Designing a nanobody against a Gordonia oxidoreductase

Target, an oxidoreductase from Gordonia (possibly a single domain of it): MKPVRTPLDRLRELIEASRPECEHCAAKAVLRLTYTENYWRRTLWGEVYVCADHADAEAAYRRAHGMVQEIKWL

Starting nanobody, numbered sequentially along the chain: QVQLQESGGGLVQAGGSLRLSCTVSGRADSNDAVGWFRQAAGKGREFVAAMRWSGHSSYHTDSVKGRFTISKDSAKNTMYLQMNSLKPEDTAVYYCAHAKSLHLIVREEYVDNWGQGTQVTVSS

Computed backbone of the complex, before any changes:
Amino acid sequence: MKPVRTPLDRLRELIEASRPECEHCAAKAVLRLTYTENYWRRTLWGEVYVCADHADAEAAYRRAHGMVQEIKWL
Amino acid sequence: QVQLQESGGGLVQAGGSLRLSCTVSGRADSNDAVGWFRQAAGKGREFVAAMRWSGHSSYHTDSVKGRFTISKDSAKNTMYLQMNSLKPEDTAVYYCAHAKSLHLIVREEYVDNWGQGTQVTVSS
Repeated sequence: MKPVRTPLDRLRELIEASRPECEHCAAKAVLRLTYTENYWRRTLWGEVYVCADHADAEAAYRRAHGMVQEIKWL
Repeated sequence: QVQLQESGGGLVQAGGSLRLSCTVSGRADSNDAVGWFRQAAGKGREFVAAMRWSGHSSYHTDSVKGRFTISKDSAKNTMYLQMNSLKPEDTAVYYCAHAKSLHLIVREEYVDNWGQGTQVTVSS
């Protein structure tokens, strides 16, 4: 099958090139965790991007230190 | 060693939008964080949002979540704060800030470098 480069193909390529790297390694992230934690007498909202290999550990860490509010696959 | 220059402040109607810029010069390490504090008249400086310099991890305060977005343009060494749905309570001098990590920048005591500040005024 020969690829046909369409406007959608160009958009897909741009999205892939723009994907952030994992917080803990050089791999591209596969999900974004949105979480809260108490920090210095305030509630902060954090976002972190992780690859498949680091996803479970990151989620466990954030649950131990606050709440995971959203997991969004990229 | 790290120097910060803000721009983009001004007067805007409630519900409006404004984008602040912070140009970073000097050497910032990959784990460093750059972000924003604000100071309303008669109040202390409070943390608003920050992002890791060499990454995409970020923090926001509860009061700005969903309204403010932090981003960067690495080619221009510039960090942006996009402020939407502005409220009169957002009126303050906004300061760009730099610290050695995303966790440290949330407290002003650990900020290493400050910009000069830019006034944002939101009228009702």

All structures and outcomes described here were computed from models of the binding interface, not measured.

1. The first candidate combined R52P and S57A in the binder's CDR2. Both original residues contacted target E23, R52 through a salt bridge and S57 through a hydrogen bond. The modelled interface deteriorated sharply, and the nanobody could no longer be placed reliably on the target. Neither proline nor alanine can replace those polar side-chain contacts, and proline may also have distorted the loop, but the two effects could not be separated. The starting design remained the template, the best design so far and the base for the next mutation.

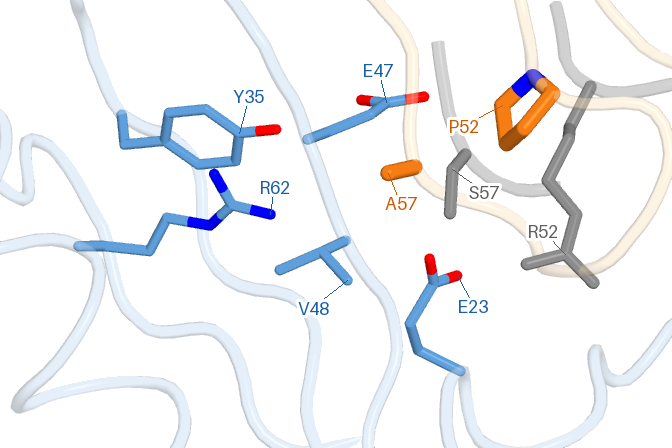
R52P and S57A near target E23, Y35, E47, V48 and R62, with old side chains in gray, new ones in orange and target residues in blue. Only one of the repeated predictions is pictured each time, with dashes for its possible hydrogen bonds; a bond that most other predictions lack is treated as absent in the text.

2. S57Q lengthened the binder side chain that had hydrogen-bonded to target E23. This candidate was predicted to bind far more tightly and became the template. Q57 lay against target E23 and V48, hydrogen-bonded to target Y35, and bonded to E23 through its backbone. Binder H56 also gained a backbone hydrogen bond to E23. Glutamine probably had the reach to fill space that serine left empty, while offering a neutral polar tip to the tyrosine.

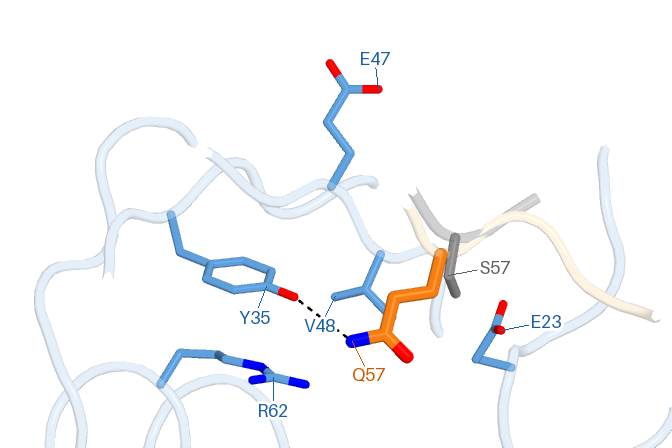
S57Q with target E23, Y35, E47, V48 and R62.

3. H56K replaced a CDR2 histidine that rested against target P20 and Y49 and made a backbone hydrogen bond to target E23. The mutation was predicted to weaken binding and was dropped. K56 touched target E21 and C22, formed a salt bridge with E21, and hydrogen-bonded to the backbones of C22 and Y49. The histidine's contacts were lost, however, which suggests that a ring seated against proline and tyrosine was worth more than a flexible charged chain.

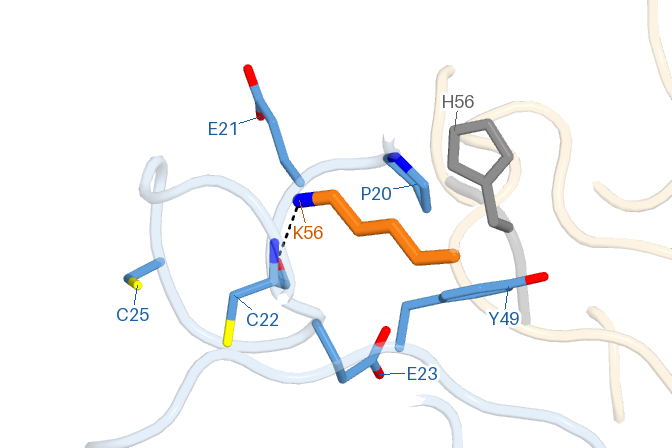
H56K with target P20, E21, C22, E23, C25 and Y49.

4. In the binder's CDR3, Y110L exchanged a tyrosine that leaned on target W40 for a smaller aliphatic residue. Predicted binding was essentially unchanged, and the template was retained. L110 made no lasting contact with the target, so the aromatic contact with W40 seemed to contribute little.

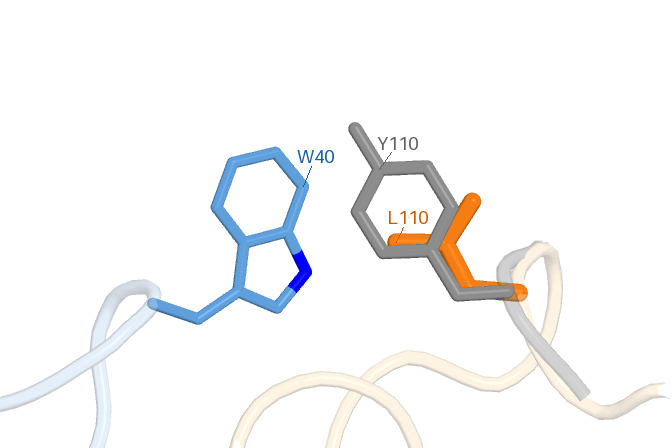
Y110L with target W40.

5. The next candidate carried Q57Y and V106M. Binder Q57 had engaged target E23, Y35 and V48, while V106 in CDR3 had nestled against target Y39, W40 and L44 and made a backbone hydrogen bond to target R42. Predicted binding fell steeply, with no dependable placement of the nanobody, and both mutations were discarded. A rigid ring at 57 or a longer chain at 106 may have crowded its site, but the pair did not reveal which was responsible.

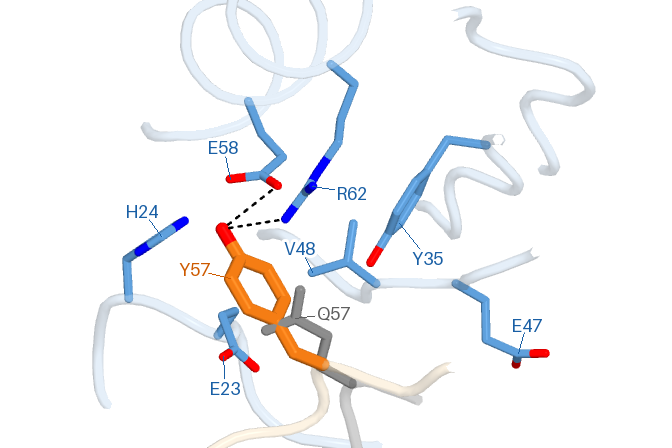
Q57Y with target residues including E23, Y35, E47, V48 and R62.

6. R52K kept the positive charge of the binder residue that formed a salt bridge with target E23. The candidate was predicted to bind more weakly, so arginine stayed. K52 still made the salt bridge, but binder Q57 no longer lay against E23. Charge alone was apparently insufficient: arginine's broad guanidinium group may have held the glutamate in a better position for the rest of the loop.

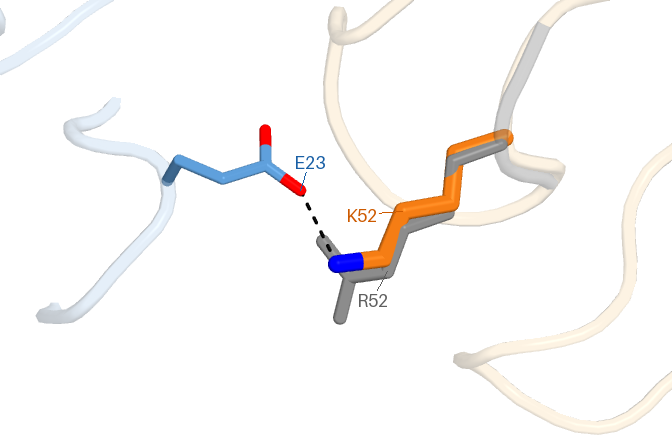
R52K with target E23.

7. Q57T put a short, branched side chain in place of the binder glutamine that reached target E23, Y35 and V48. The modelled interface deteriorated severely, and Q57 was kept. No trustworthy bound arrangement emerged. Threonine probably could not span the same distance, and since the equally short serine had supported a complex, its branching may have been a further handicap.

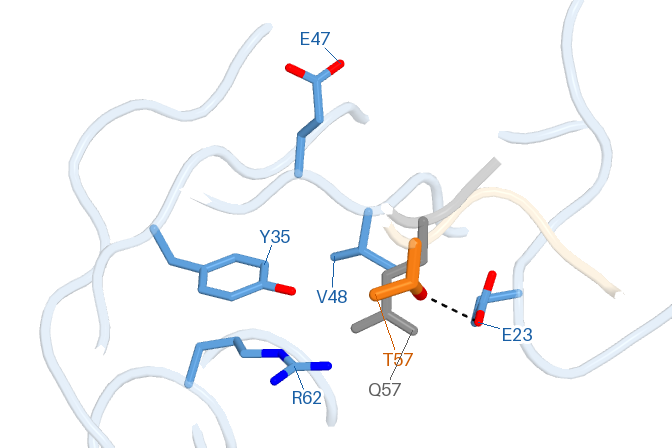
Q57T with target E23, Y35, E47, V48 and R62.

8. S58T added a methyl group to a CDR2 residue whose backbone hydrogen-bonded to that of E47, in a target strand. The modelled interface improved, and this candidate became the template. T58 kept the backbone bond, while binder H56 gained a hydrogen bond to target E21 and binder Y59 came against target W45. Because T58 itself made no new contact, the benefit was probably indirect, perhaps from a slightly larger side chain steadying this stretch of the binder.

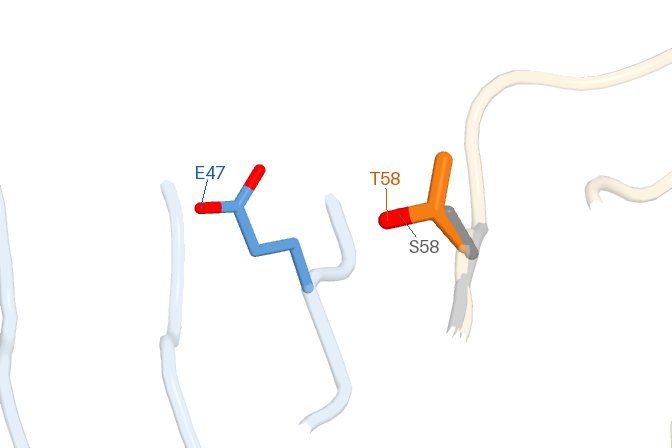
S58T with target E47.

9. Q57R introduced a positive charge where the binder's glutamine touched target E23 and V48 and hydrogen-bonded to target Y35. Binding was predicted to be much weaker, and the mutation was rejected. R57 preserved those side-chain contacts but sat close to target R62. The backbone bonds from binder positions 56 and 57 to E23 disappeared, as did binder Y59's hydrogen bond to Y35 and its contact with target W45. Repulsion between the arginines probably disturbed the loop.

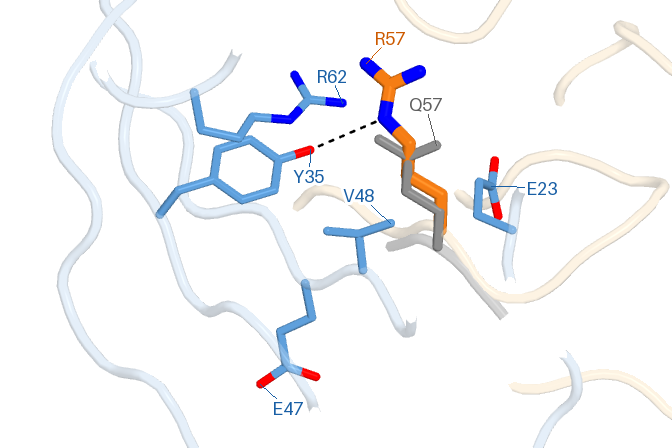
Q57R with target E23, Y35, E47, V48 and R62.

10. Y59I and H103K were made together. Binder Y59, in CDR2, had hydrogen-bonded to target Y35 and E37 and spread across L44, W45 and G46; H103, in CDR3, had made a backbone hydrogen bond to target Y39. The pair was predicted to strengthen binding, and both mutations entered the template. I59 only grazed target Y35, W45 and G46, and K103 only brushed target Y61, although binder framework residue H60 now lay against W45. With so much contact lost, the contacts did not readily explain the gain, and neither mutation could be credited alone.

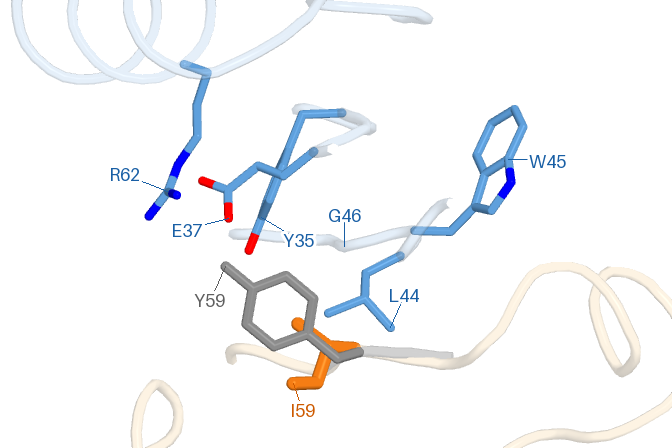
Y59I with target Y35, E37, L44, W45, G46 and R62.

11. Q57R was tried on this new template, where binder Q57 still contacted target E23, Y35 and V48. The modelled interface again deteriorated greatly, and glutamine stayed. R57 once more approached target R62, and binder R52, H56 and R57 all lacked the hydrogen bonds to E23 that had involved a backbone. Contact with target Y39 passed from binder R107 to K103. The repeated result supported the inference that a positive charge was poorly tolerated beside R62.

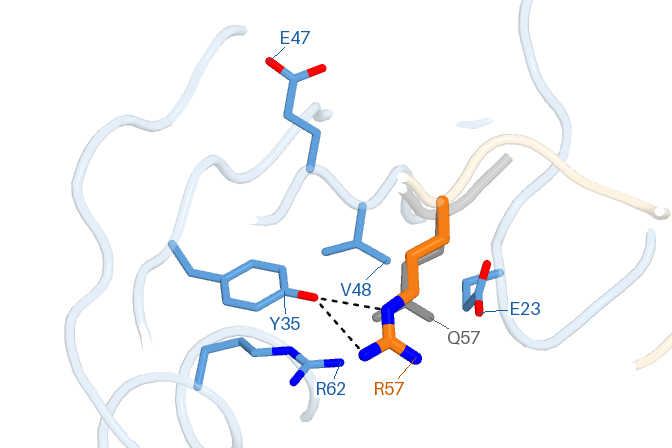
Q57R in the template containing I59 and K103, with target E23, Y35, E47, V48 and R62.

12. R52E reversed the charge of the binder arginine, which lay along target E23, formed a salt bridge with it and hydrogen-bonded to its backbone. This candidate was predicted to bind far more weakly and was set aside. E52 placed a negative charge next to E23. Binder H56 lost its contact with target P20 and its hydrogen bonds to E21 and E23, instead touching E23 and bonding to the backbone of target Y49. Turning attraction into repulsion probably displaced this part of CDR2.

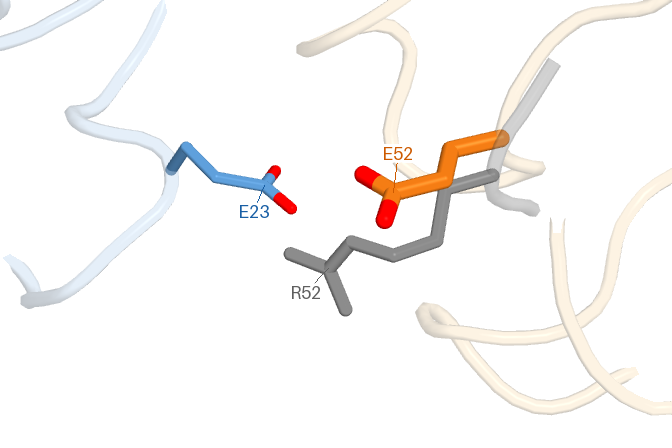
R52E with target E23.

13. Q57R was next paired with L104P. Binder Q57 had its usual contacts with target E23, Y35 and V48, whereas L104 in CDR3 had no persistent partner. Predicted binding weakened, though less than with Q57R alone, and the template stood. R57 still lay near target R62, and CDR2 again lost hydrogen bonds to E23. P104 lightly touched target Y39, while binder K103 gained contact with Y39 and a salt bridge to target E37. Proline may have offset some of the penalty by repositioning CDR3, but it was not tested by itself.

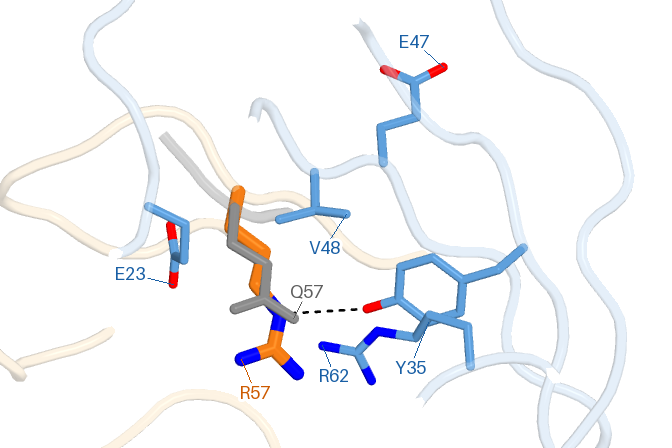
Q57R, from the candidate also carrying L104P, with target E23, Y35, E47, V48 and R62.

14. R52I substituted a branched hydrocarbon for the binder arginine that held target E23 by a salt bridge and a hydrogen bond. The modelled interface deteriorated, and the mutation was not kept. I52 made only glancing contact with E23. The loss was smaller than with glutamate, consistent with removing an attraction without adding a repulsion.

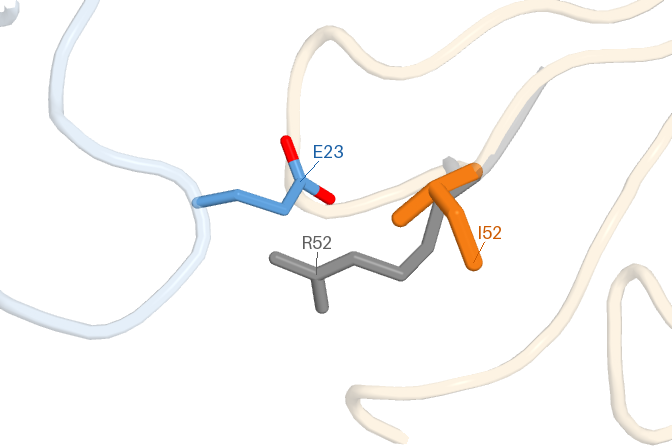
R52I with target E23.

15. This candidate combined H56N with I59Y, a return to the original tyrosine. Binder H56 had rested against target P20, E21 and Y49 and hydrogen-bonded to E21 and E23, while I59 had only skimmed target Y35, W45 and G46. Weaker binding was predicted, so neither mutation was carried forward. N56 retained P20, Y49 and the backbone bond to E23 but lost E21. Y59 recovered its broad contact and its hydrogen bond to target E37, while binder H60 lost its side-on contact with W45. Either mutation could have caused the decline.

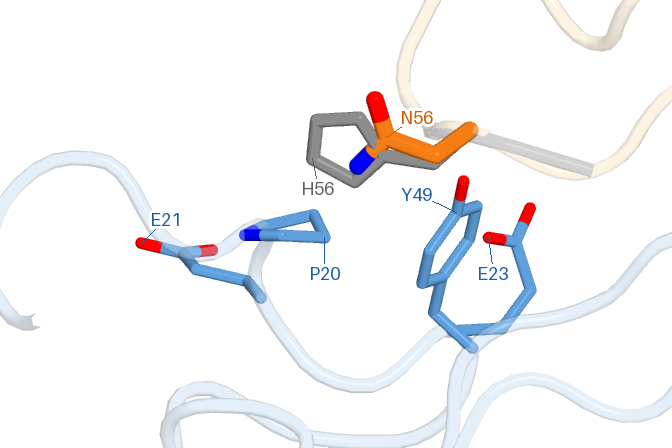
H56N with target P20, E21, E23 and Y49.

16. T58L placed a larger, nonpolar side chain on the binder residue whose backbone paired with target E47. The candidate was predicted to bind about as tightly as the template, which kept its threonine. L58 maintained the backbone bond and added contact with E47, while binder H56 lost a hydrogen bond to target E21. These changes may have cancelled, and a hydroxyl group was evidently not required at 58.

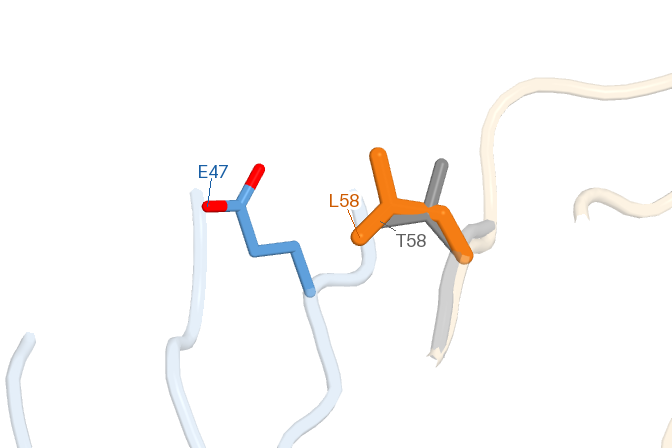
T58L with target E47.

17. R52M offered a long, uncharged chain in place of the binder arginine paired with target E23. It was predicted to weaken binding, and R52 remained. M52 scarcely reached E23. Elsewhere, binder K103 gained a backbone hydrogen bond to target Y39, and binder D62 lost one to target T43. Taken with the lysine and isoleucine results, this suggested that neither length nor charge alone could stand in for arginine.

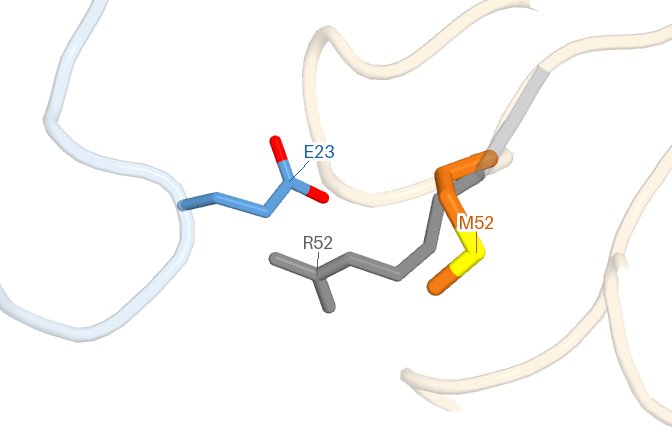
R52M with target E23.

18. T58P put proline at the binder position that made a backbone hydrogen bond to target E47. The modelled interface deteriorated drastically, leaving no reliable bound structure, and the template was unchanged. Serine, threonine and leucine had all preserved the bond. Proline has no backbone NH and restricts the chain's geometry, so it probably prevented pairing with the target strand.

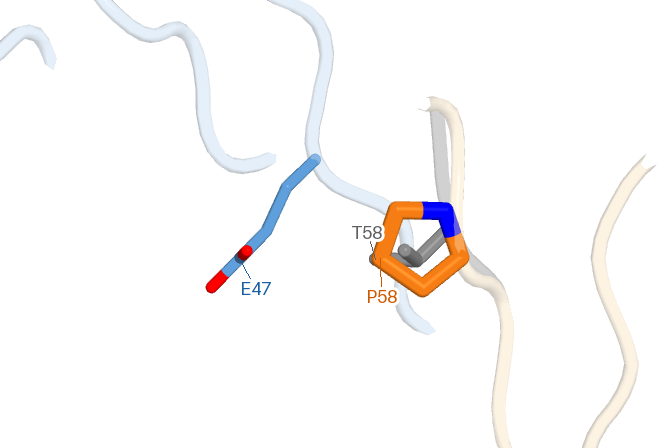
T58P with target E47.

19. G55R added a long, charged side chain at a CDR2 glycine that had only marginal contact with target E23. Predicted binding hardly moved, and the mutation was not adopted. R55 lay against E23 and hydrogen-bonded to the backbones of target C22 and C25, but binder H56 lost its backbone bond to E23. The new contacts may simply have balanced that loss and the cost of ordering a flexible side chain.

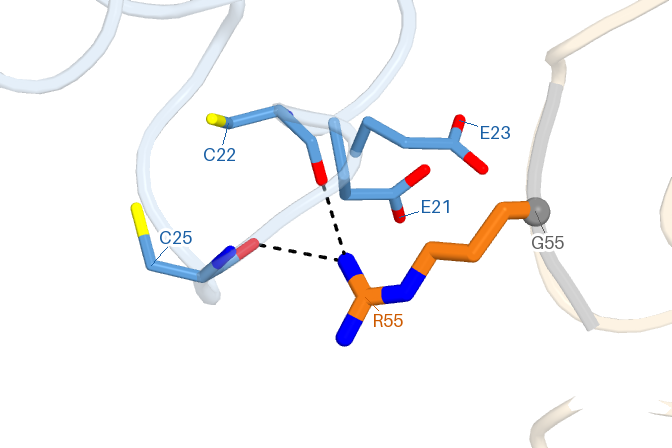
G55R with target E21, C22, E23 and C25.

The best design overall was candidate 10, which carried S57Q, S58T, Y59I and H103K and was predicted to bind far more tightly than the starting nanobody, with a confidently modelled interface.

Final sequence: QVQLQESGGGLVQAGGSLRLSCTVSGRADSNDAVGWFRQAAGKGREFVAAMRWSGHQTIHTDSVKGRFTISKDSAKNTMYLQMNSLKPEDTAVYYCAHAKSLKLIVREEYVDNWGQGTQVTVSS

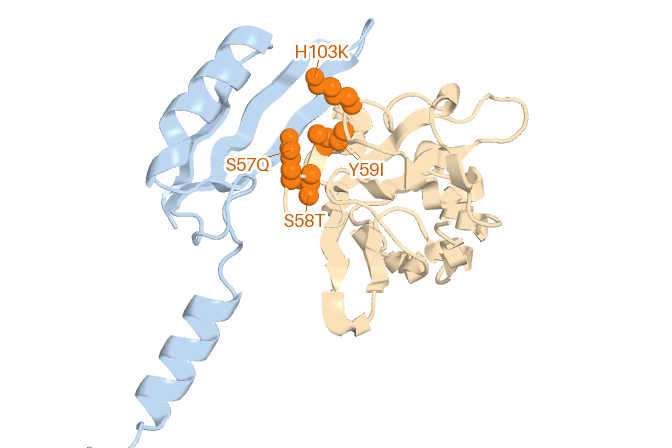
The final complex, with the target in pale blue, the binder in pale orange and side chains that differ from the start as orange spheres.

For this target, the predictions favored a binder whose CDR2 gripped the P20–E23 loop and paired with the neighbouring strand. Binder position 52 called for arginine against target E23. Position 57 called for glutamine, long and polar but neutral, to reach target Y35 and V48. Histidine suited position 56, where it met target P20, E21 and Y49. Position 58 needed a backbone able to bond to target E47, with threonine or leucine serving about equally. I59 and K103 were favored as a pair.

The rest of the modelled interface rested on binder framework residues H60, D62 and K65 around target W45, F47 against target L44, and CDR3 residues V106 and R107 against target Y39, although none of these was varied alone. Binder positions 55 and 110 tolerated the substitutions tried, without benefit. The predictions argued against replacing R52, above all with a negative charge, and against lysine at 56, threonine at 57, a positive charge at 57 beside target R62, and proline at 58.